# Binding the tryptophan loop of toxin CcdB

A tryptophan on a surface loop is the landmark of this site on toxin CcdB from Sphingomonadales. Beside it lies a hydrophobic patch of strand residues with a partly charged rim. The binder is a helical minibinder of 81 residues.

Target sequence: MAQFDVFRLDADTMVVDVQSDFHEGLRSRLTVPVQEVDVAGHRAKTRLNPIVVMNGQNFVVMTEWAASVPDGLLRQPVGSLADHRDVIIGAFDMLLTGF

Starting binder: SLREAIRRVRERIREHFEREFGDEFRREFEDFLREFDREMEEFLRENAGEDEEELAARIYFKGVPMYMKFVKEVEELRARQ

A model of the two together, with the target as the first chain:
């Protein structure tokens, strides 16, 4: 598994792994829920909750809802958000510092 | 315990709701909580006997999309007013 891999935990539940690969020896990883959105019905884009694209679909990153999951749930990723790395890290900067 | 996991995400949801909406949509939120509780009881029955630590994480991440759908619905109601 690699940082920014996306996993489906249940039918309506997807998370992105945001934990650095430097920390791969831990038994759990920090993840963030991502939720598919229609652009027209979406809340205003914010730095804290950015919109990202995976497999041609839009998702909102629910940064403040981040939580750790056991490694056993992170099997067979369904995609990756690595090409949105800077936006996702920026959302955590906003969460942690307010900037 | 799994019921503690449900309680924690439920409380996190209530805190977010109160901060975002104050006194608005209280009836709608109570309807959401009844649906939330029904869905969580069904989830526990369907997954009885599975690993508890994994199930606790799944409970949290099940609750978040349910609540976000609710938030979208009430924001649409507010926009029509």
């Amino acid at each position: 598994m690699a940082q920014f891999d996306v996993f489906r935990l249940d039918a309506d539940t997807m998370v992105v792994d945001v934990q650095s690969d430097f920390h791969e020896g831990l038994r759990s990883r920090l993840t963030v829920p991502v939720q598919e959105v229609d652009v027209a019905g979406h809340r205003a884009k914010t730095r804290l909750n950015p919109i990202v694209v995976m497999n041609g679909q839009n998702f909102v990153v629910m940064t403040e809802w981040a939580a750790s999951v056991p490694d056993g749930l992170l099997r067979q990723p369904v995609g990756s958000l690595a090409d949105h790395r800077d936006v996702i890290i920026g959302a955590f900067d906003m969460l942690l510092t307010g900037f | 315990s799994l019921r503690e996991a449900i309680r924690r995400v439920r409380e996190r949801i209530r805190e977010h709701f109160e901060r975002e909406f104050g006194d608005e949509f209280r009836r709608e939120f109570e309807d959401f909580l009844r649906e939330f509780d029904r869905e969580m009881e069904e989830f526990l029955r369907e997954n009885a006997g599975e690993d508890e630590e994994e199930l606790a994480a799944r409970i949290y991440f099940k609750g978040v999309p349910m609540y976000m759908k609710f938030v979208k619905e009430v924001e649409e109601l507010r926009a029509r007013q």

All structures here are computed, and each effect comes from comparing predicted interfaces, with nothing measured. Each mutant is made from the incumbent, the best design so far, and judged against it.

## The central patch and the W65 loop

F43I+E53L+F61A greatly reduces predicted engagement relative to the starting design. No reliable pose emerges. Binder F43 and E53 sit at the margins, by target D10 and P70, whereas F61 on helix 3 covers target L9, V15, T31, P33, A67 and V69. Alanine probably leaves that patch unfilled, though the change is not tested alone.

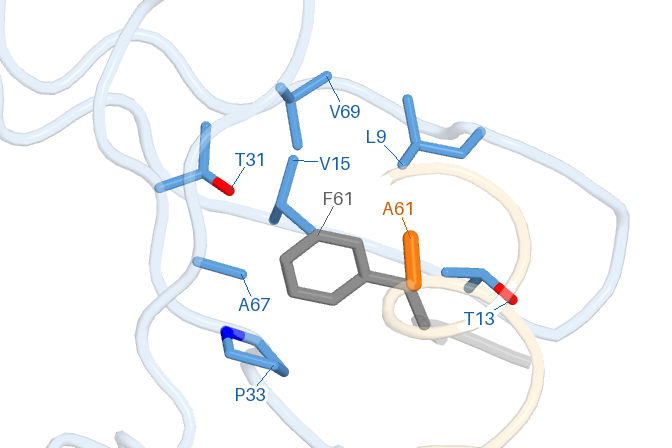
Binder F61A by target L9, V15, P33 and V69, with the old side chain gray, the new one orange and target residues blue. Dashes in these pictures mark polar contacts in a single prediction; only those that persist from model to model count as bonds in the text.

Y60H+P65F+M68N raises predicted affinity and becomes the incumbent. Binder H60 keeps the tyrosine's hydrogen bond to the target W65 backbone. Where proline only grazed the target, F65 spreads across D12, T13, M14, P33, V34, Q35 and M62. Binder N68 gives up methionine's packing on target W65 but hydrogen bonds to Q35. Added burial, the new bond and a helix relieved of proline could all contribute.

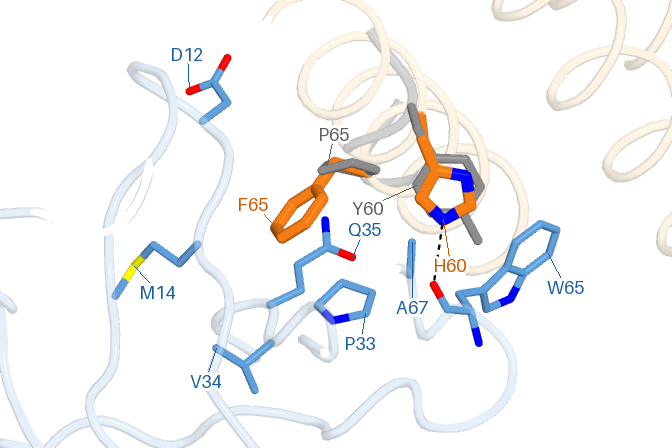
Binder P65F and Y60H by target D12, P33, Q35, W65 and A67.

R12L+Y67V+N68D is modelled as a severely compromised binder. Binder L12 and V67 still touch target W65, but leucine cannot make arginine's hydrogen bond to the target E64 backbone. Binder D68, lacking asparagine's donor group, loses the bond to target Q35. These polar losses plausibly matter.

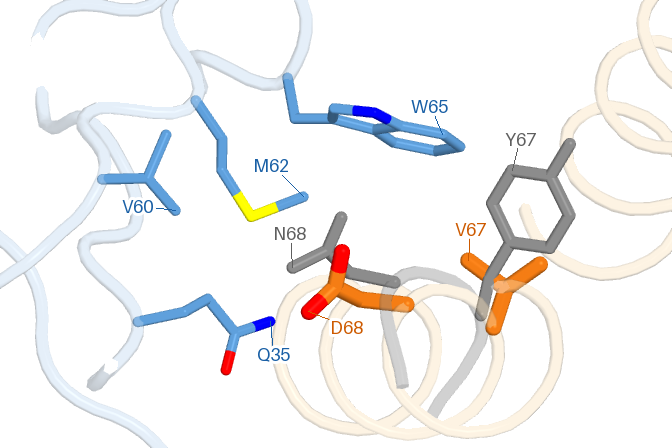
Binder N68D and Y67V by target Q35, M62 and W65.

## The P70 edge and the helix 1 contacts

F43M+E54R lowers predicted engagement. Binder M43 loses phenylalanine's faint contact with target D10. Binder R54 lies on target G72 and L73, where glutamate lay on P70 and L73. The charge reversal may be unwelcome, but such small shifts do not clearly explain the drop.

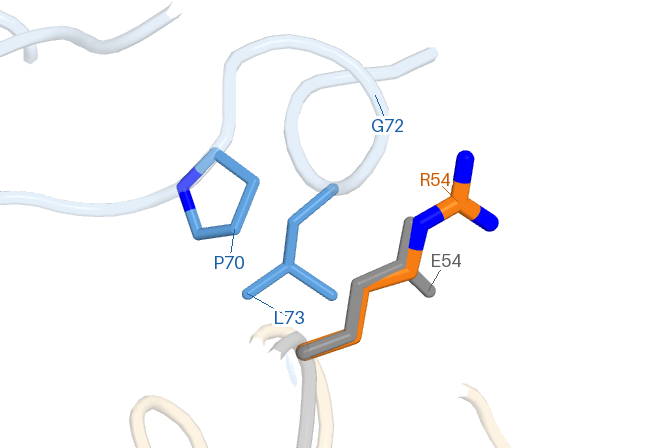
Binder E54R by target P70, G72 and L73.

With R12Q+A57L+F65M, expected affinity falls sharply. Binder Q12 misses the target E64 backbone, and M65 keeps only target Q35 from the ring's broad footprint. Binder L57 reaches target P70 as well as V69, while its neighbors E54, R58 and H60 lose packing, suggesting that the extra bulk displaces helix 3.

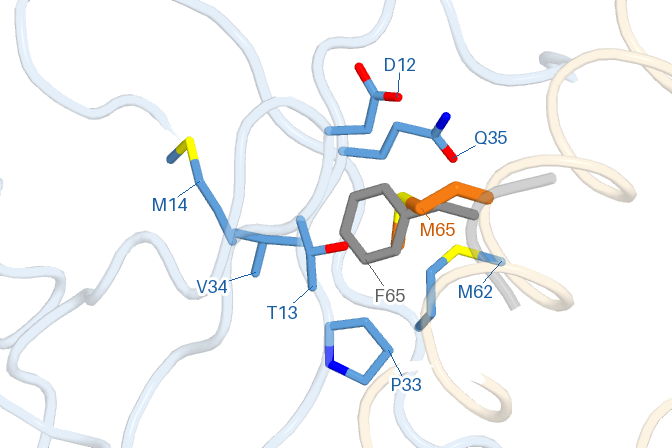
Binder F65M by target D12, P33, Q35 and M62.

H16E+E53L is predicted to bind about as well as the incumbent, which stays. Binder E16 rests on target W65 as histidine did, and L53 skims target P70 as glutamate did. Elsewhere, binder N68 gains a hydrogen bond to target R43 and binder Y67 leaves W65. Both changed positions appear tolerant.

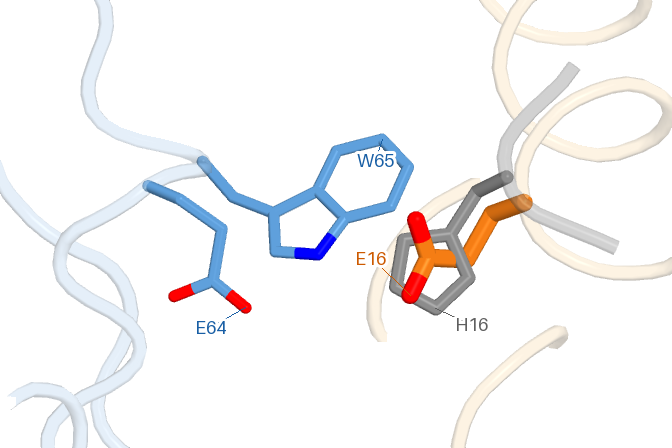
Binder H16E by target E64 and W65.

R12K+E53L+K62G cuts predicted engagement drastically. The model cannot place this mutant with confidence. E53L was tolerated in the previous mutant, so suspicion falls on the other changes. Lysine keeps the charge of binder R12 but may not reproduce its bond to the target E64 backbone. Binder K62 hardly meets target T13, but glycine there could loosen helix 3.

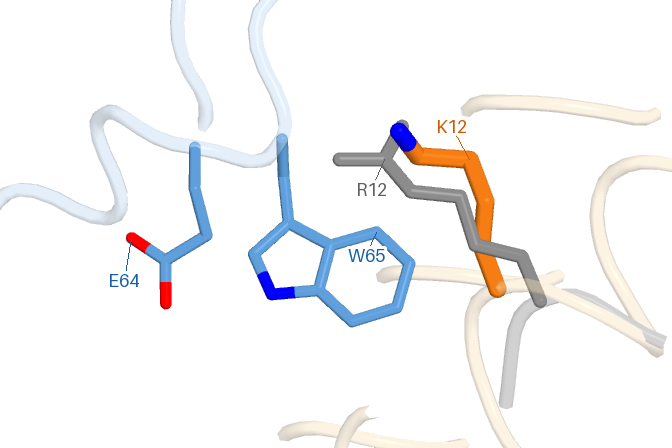
Binder R12K by target E64 and W65.

Predicted affinity goes down with R12Q+E53T+F61M. Binder Q12 again lacks the bond to target E64, while T53 settles more closely on target P70. Binder M61 holds target L9, T13, V15 and P33 but releases T31, A67 and V69. This mutant cannot separate the cost of the lost bond from that of the smaller footprint.

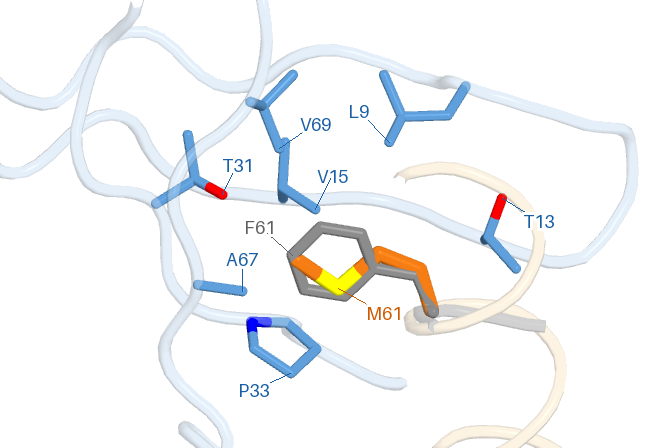
Binder F61M by target L9, V15, P33, A67 and V69.

R12F+A57M behaves as a far weaker binder in the prediction. It has no dependable pose. Phenylalanine cannot donate the hydrogen bond that binder R12 gives the target E64 backbone, and methionine may be too long for the spot where binder A57 meets target V69.

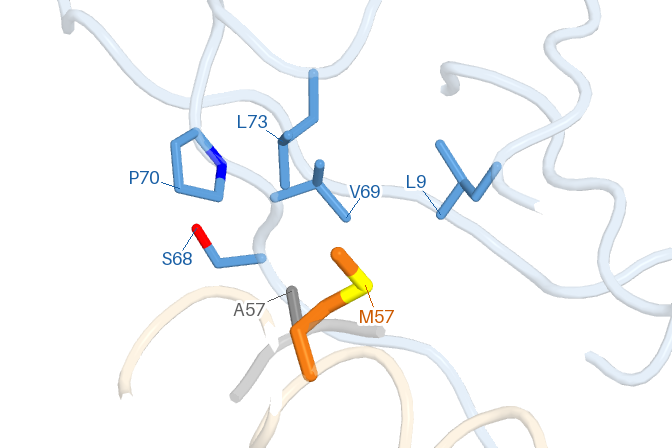
Binder A57M by target L9, V69, P70 and L73.

## The strand face and D10

E54L+F61I+V64W leaves computed engagement far below the incumbent's. The binding arrangement becomes uncertain. Binder E54 normally lies against target P70 and L73, F61 fills the central patch, and V64 fits among target P33, M62 and W65. Branched isoleucine may cover the patch poorly, and tryptophan may crowd the space that valine fits.

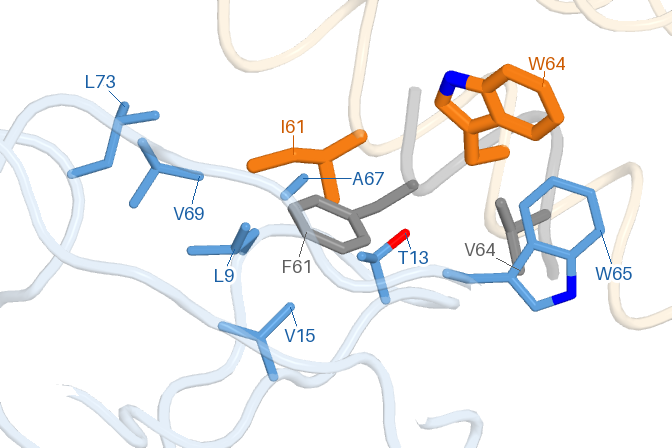
Binder F61I and V64W by target L9, V15, W65 and V69.

F43Y+E54R+F65N brings a large fall in predicted affinity. New polar contacts do form: binder Y43 hydrogen bonds to target D10, and N65 to Q35 and the D12 backbone. However, most of the phenylalanine packing at binder position 65 disappears, and R54 sits near the like charge of target R75. The new bonds seem unable to repay lost burial and possible repulsion.

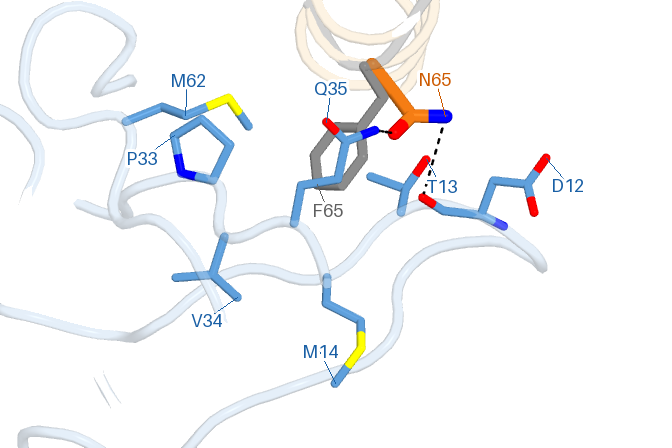
Binder F65N by target D12, P33, Q35 and M62.

R58F+Y67N is expected to bind much more weakly. No trustworthy complex is found. Binder R58 pairs with target D10 and lies along L73, and phenylalanine could replace only the nonpolar part of that role. Asparagine also removes the binder Y67 ring from beside target W65.

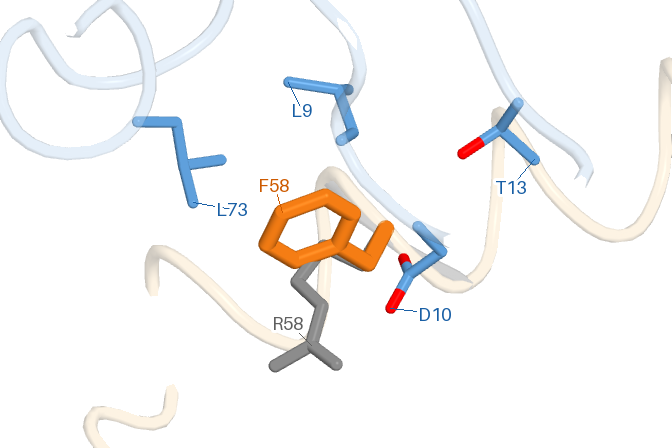
Binder R58F by target L9, D10, T13 and L73, with the mutant laid onto the earlier design's pose.

## The rim from Q35 to R43

H16R+K62R+G63A improves predicted engagement and takes over as the incumbent. Binder R16 trades histidine's packing on target W65 for a salt bridge with E64, despite coming near target R43. Binder R62 still only brushes target T13, and A63 makes no lasting contact, though it may steady the helix. Elsewhere, binder N68 and K72 gain hydrogen bonds to target R43 and the D38 backbone respectively, and binder F65 shifts toward target V39. The gain belongs to the changes as a set.

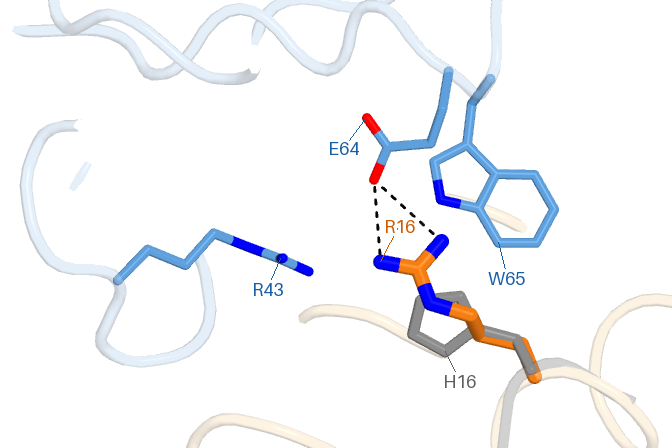
Binder H16R by target R43, E64 and W65.

Expected affinity drops steeply with R58E+K72Y. The pose is unresolved. Glutamate at binder position 58 would face target D10 with a like charge in place of a salt bridge. Tyrosine replaces the flexible binder K72, which bonds to the target D38 backbone and lies against G41. Either change could be responsible.

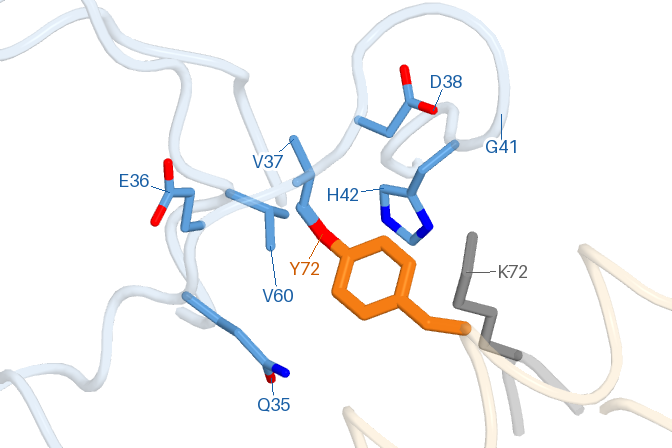
Binder K72Y by target Q35, D38, G41 and H42.

F61M+N68S is modelled as an improved binder and is carried forward. Binder M61 retains target L9, T13, V15 and P33 while letting go of A67 and V69. Binder S68 keeps the hydrogen bond to target Q35 and drops asparagine's contacts with R43 and M62. These thinner contacts do not explain the gain. Methionine can evidently serve in the patch, which hints that the earlier F61M mutant suffered from its other changes.

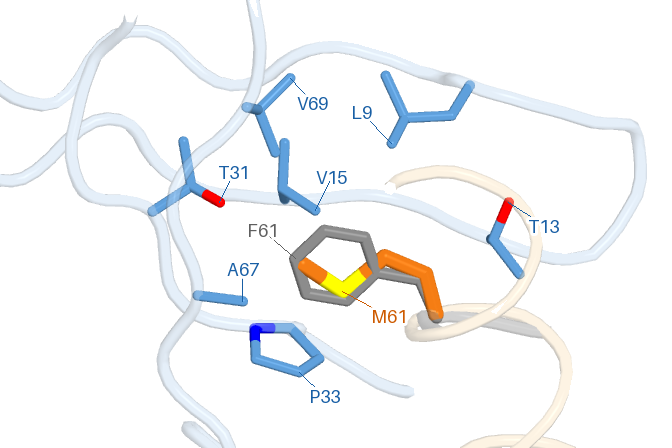
Binder F61M by target L9, T13, V15 and P33.

E20F+F43G+K72A strongly reduces predicted engagement. Binder F20 loses glutamate's salt bridge to target R43, and A72 loses lysine's bond to the target D38 backbone. Binder G43 has no stable target contact and may weaken helix 2. The salt bridge from binder R58 to target D10 also goes, so the likely cost is spread around the rim.

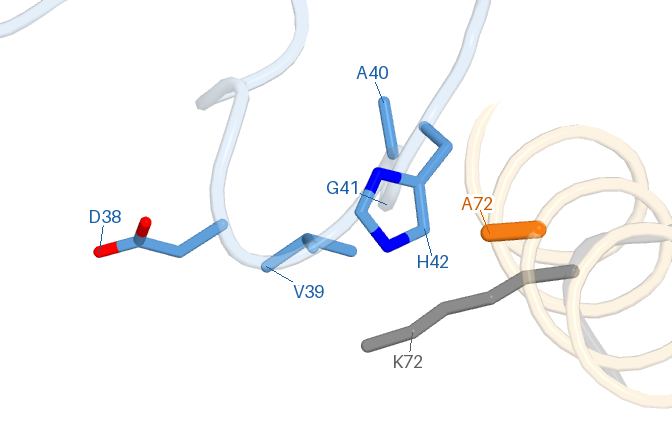
Binder K72A by target D38, V39, A40 and G41.

E54L+R58F+H60N sends predicted affinity far down. No convincing pose remains. The changes replace binder E54 along target P70, G72 and L73, remove the salt bridge from binder R58 to target D10, and take away the H60 ring that bonds to the target W65 backbone and rests on A67. Their separate costs are unknown.

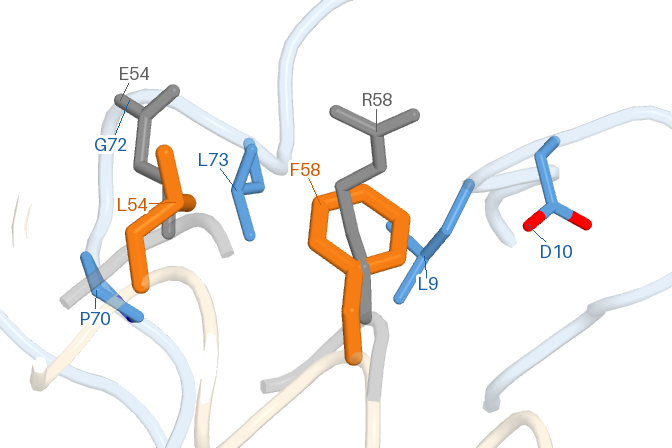
Binder E54L and R58F by target L9, D10, P70 and L73.

## The whole interface

The best design carries H16R+Y60H+F61M+K62R+G63A+P65F+M68S relative to the start. It is predicted to bind far better, with a confidently modelled interface.

Final binder: SLREAIRRVRERIRERFEREFGDEFRREFEDFLREFDREMEEFLRENAGEDEEELAARIHMRAVFMYSKFVKEVEELRARQ

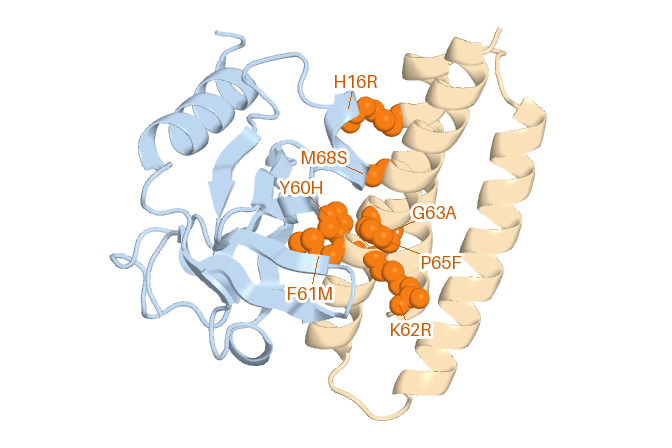
The final complex, with the target pale blue, the binder pale orange and side chains that differ from the start as orange spheres.

The predictions favor a hydrophobic center along binder helix 3. Position 61 suits methionine or phenylalanine over target L9, V15 and P33. Position 65 suits phenylalanine, which ends up against target D12 and V39. Small A57 and V64 fit against target V69 and W65.

Around that center, they favor specific polar partners. Binder R12 and H60 bond to the backbone of target E64 and W65, K72 to the D38 backbone, and a small neutral residue at 68, serine or asparagine, to Q35. Binder R58, R16 and E20 form salt bridges with target D10, E64 and R43 respectively, although position 16 also tolerates glutamate.

Because every mutant combines changes, the cautions are inferences. The predictions argue against replacing binder R12, R58 or K72, enlarging positions 57 and 64, putting alanine or isoleucine at 61, giving up the ring at 65, placing arginine at 54 or aspartate at 68, and introducing glycine into the helices.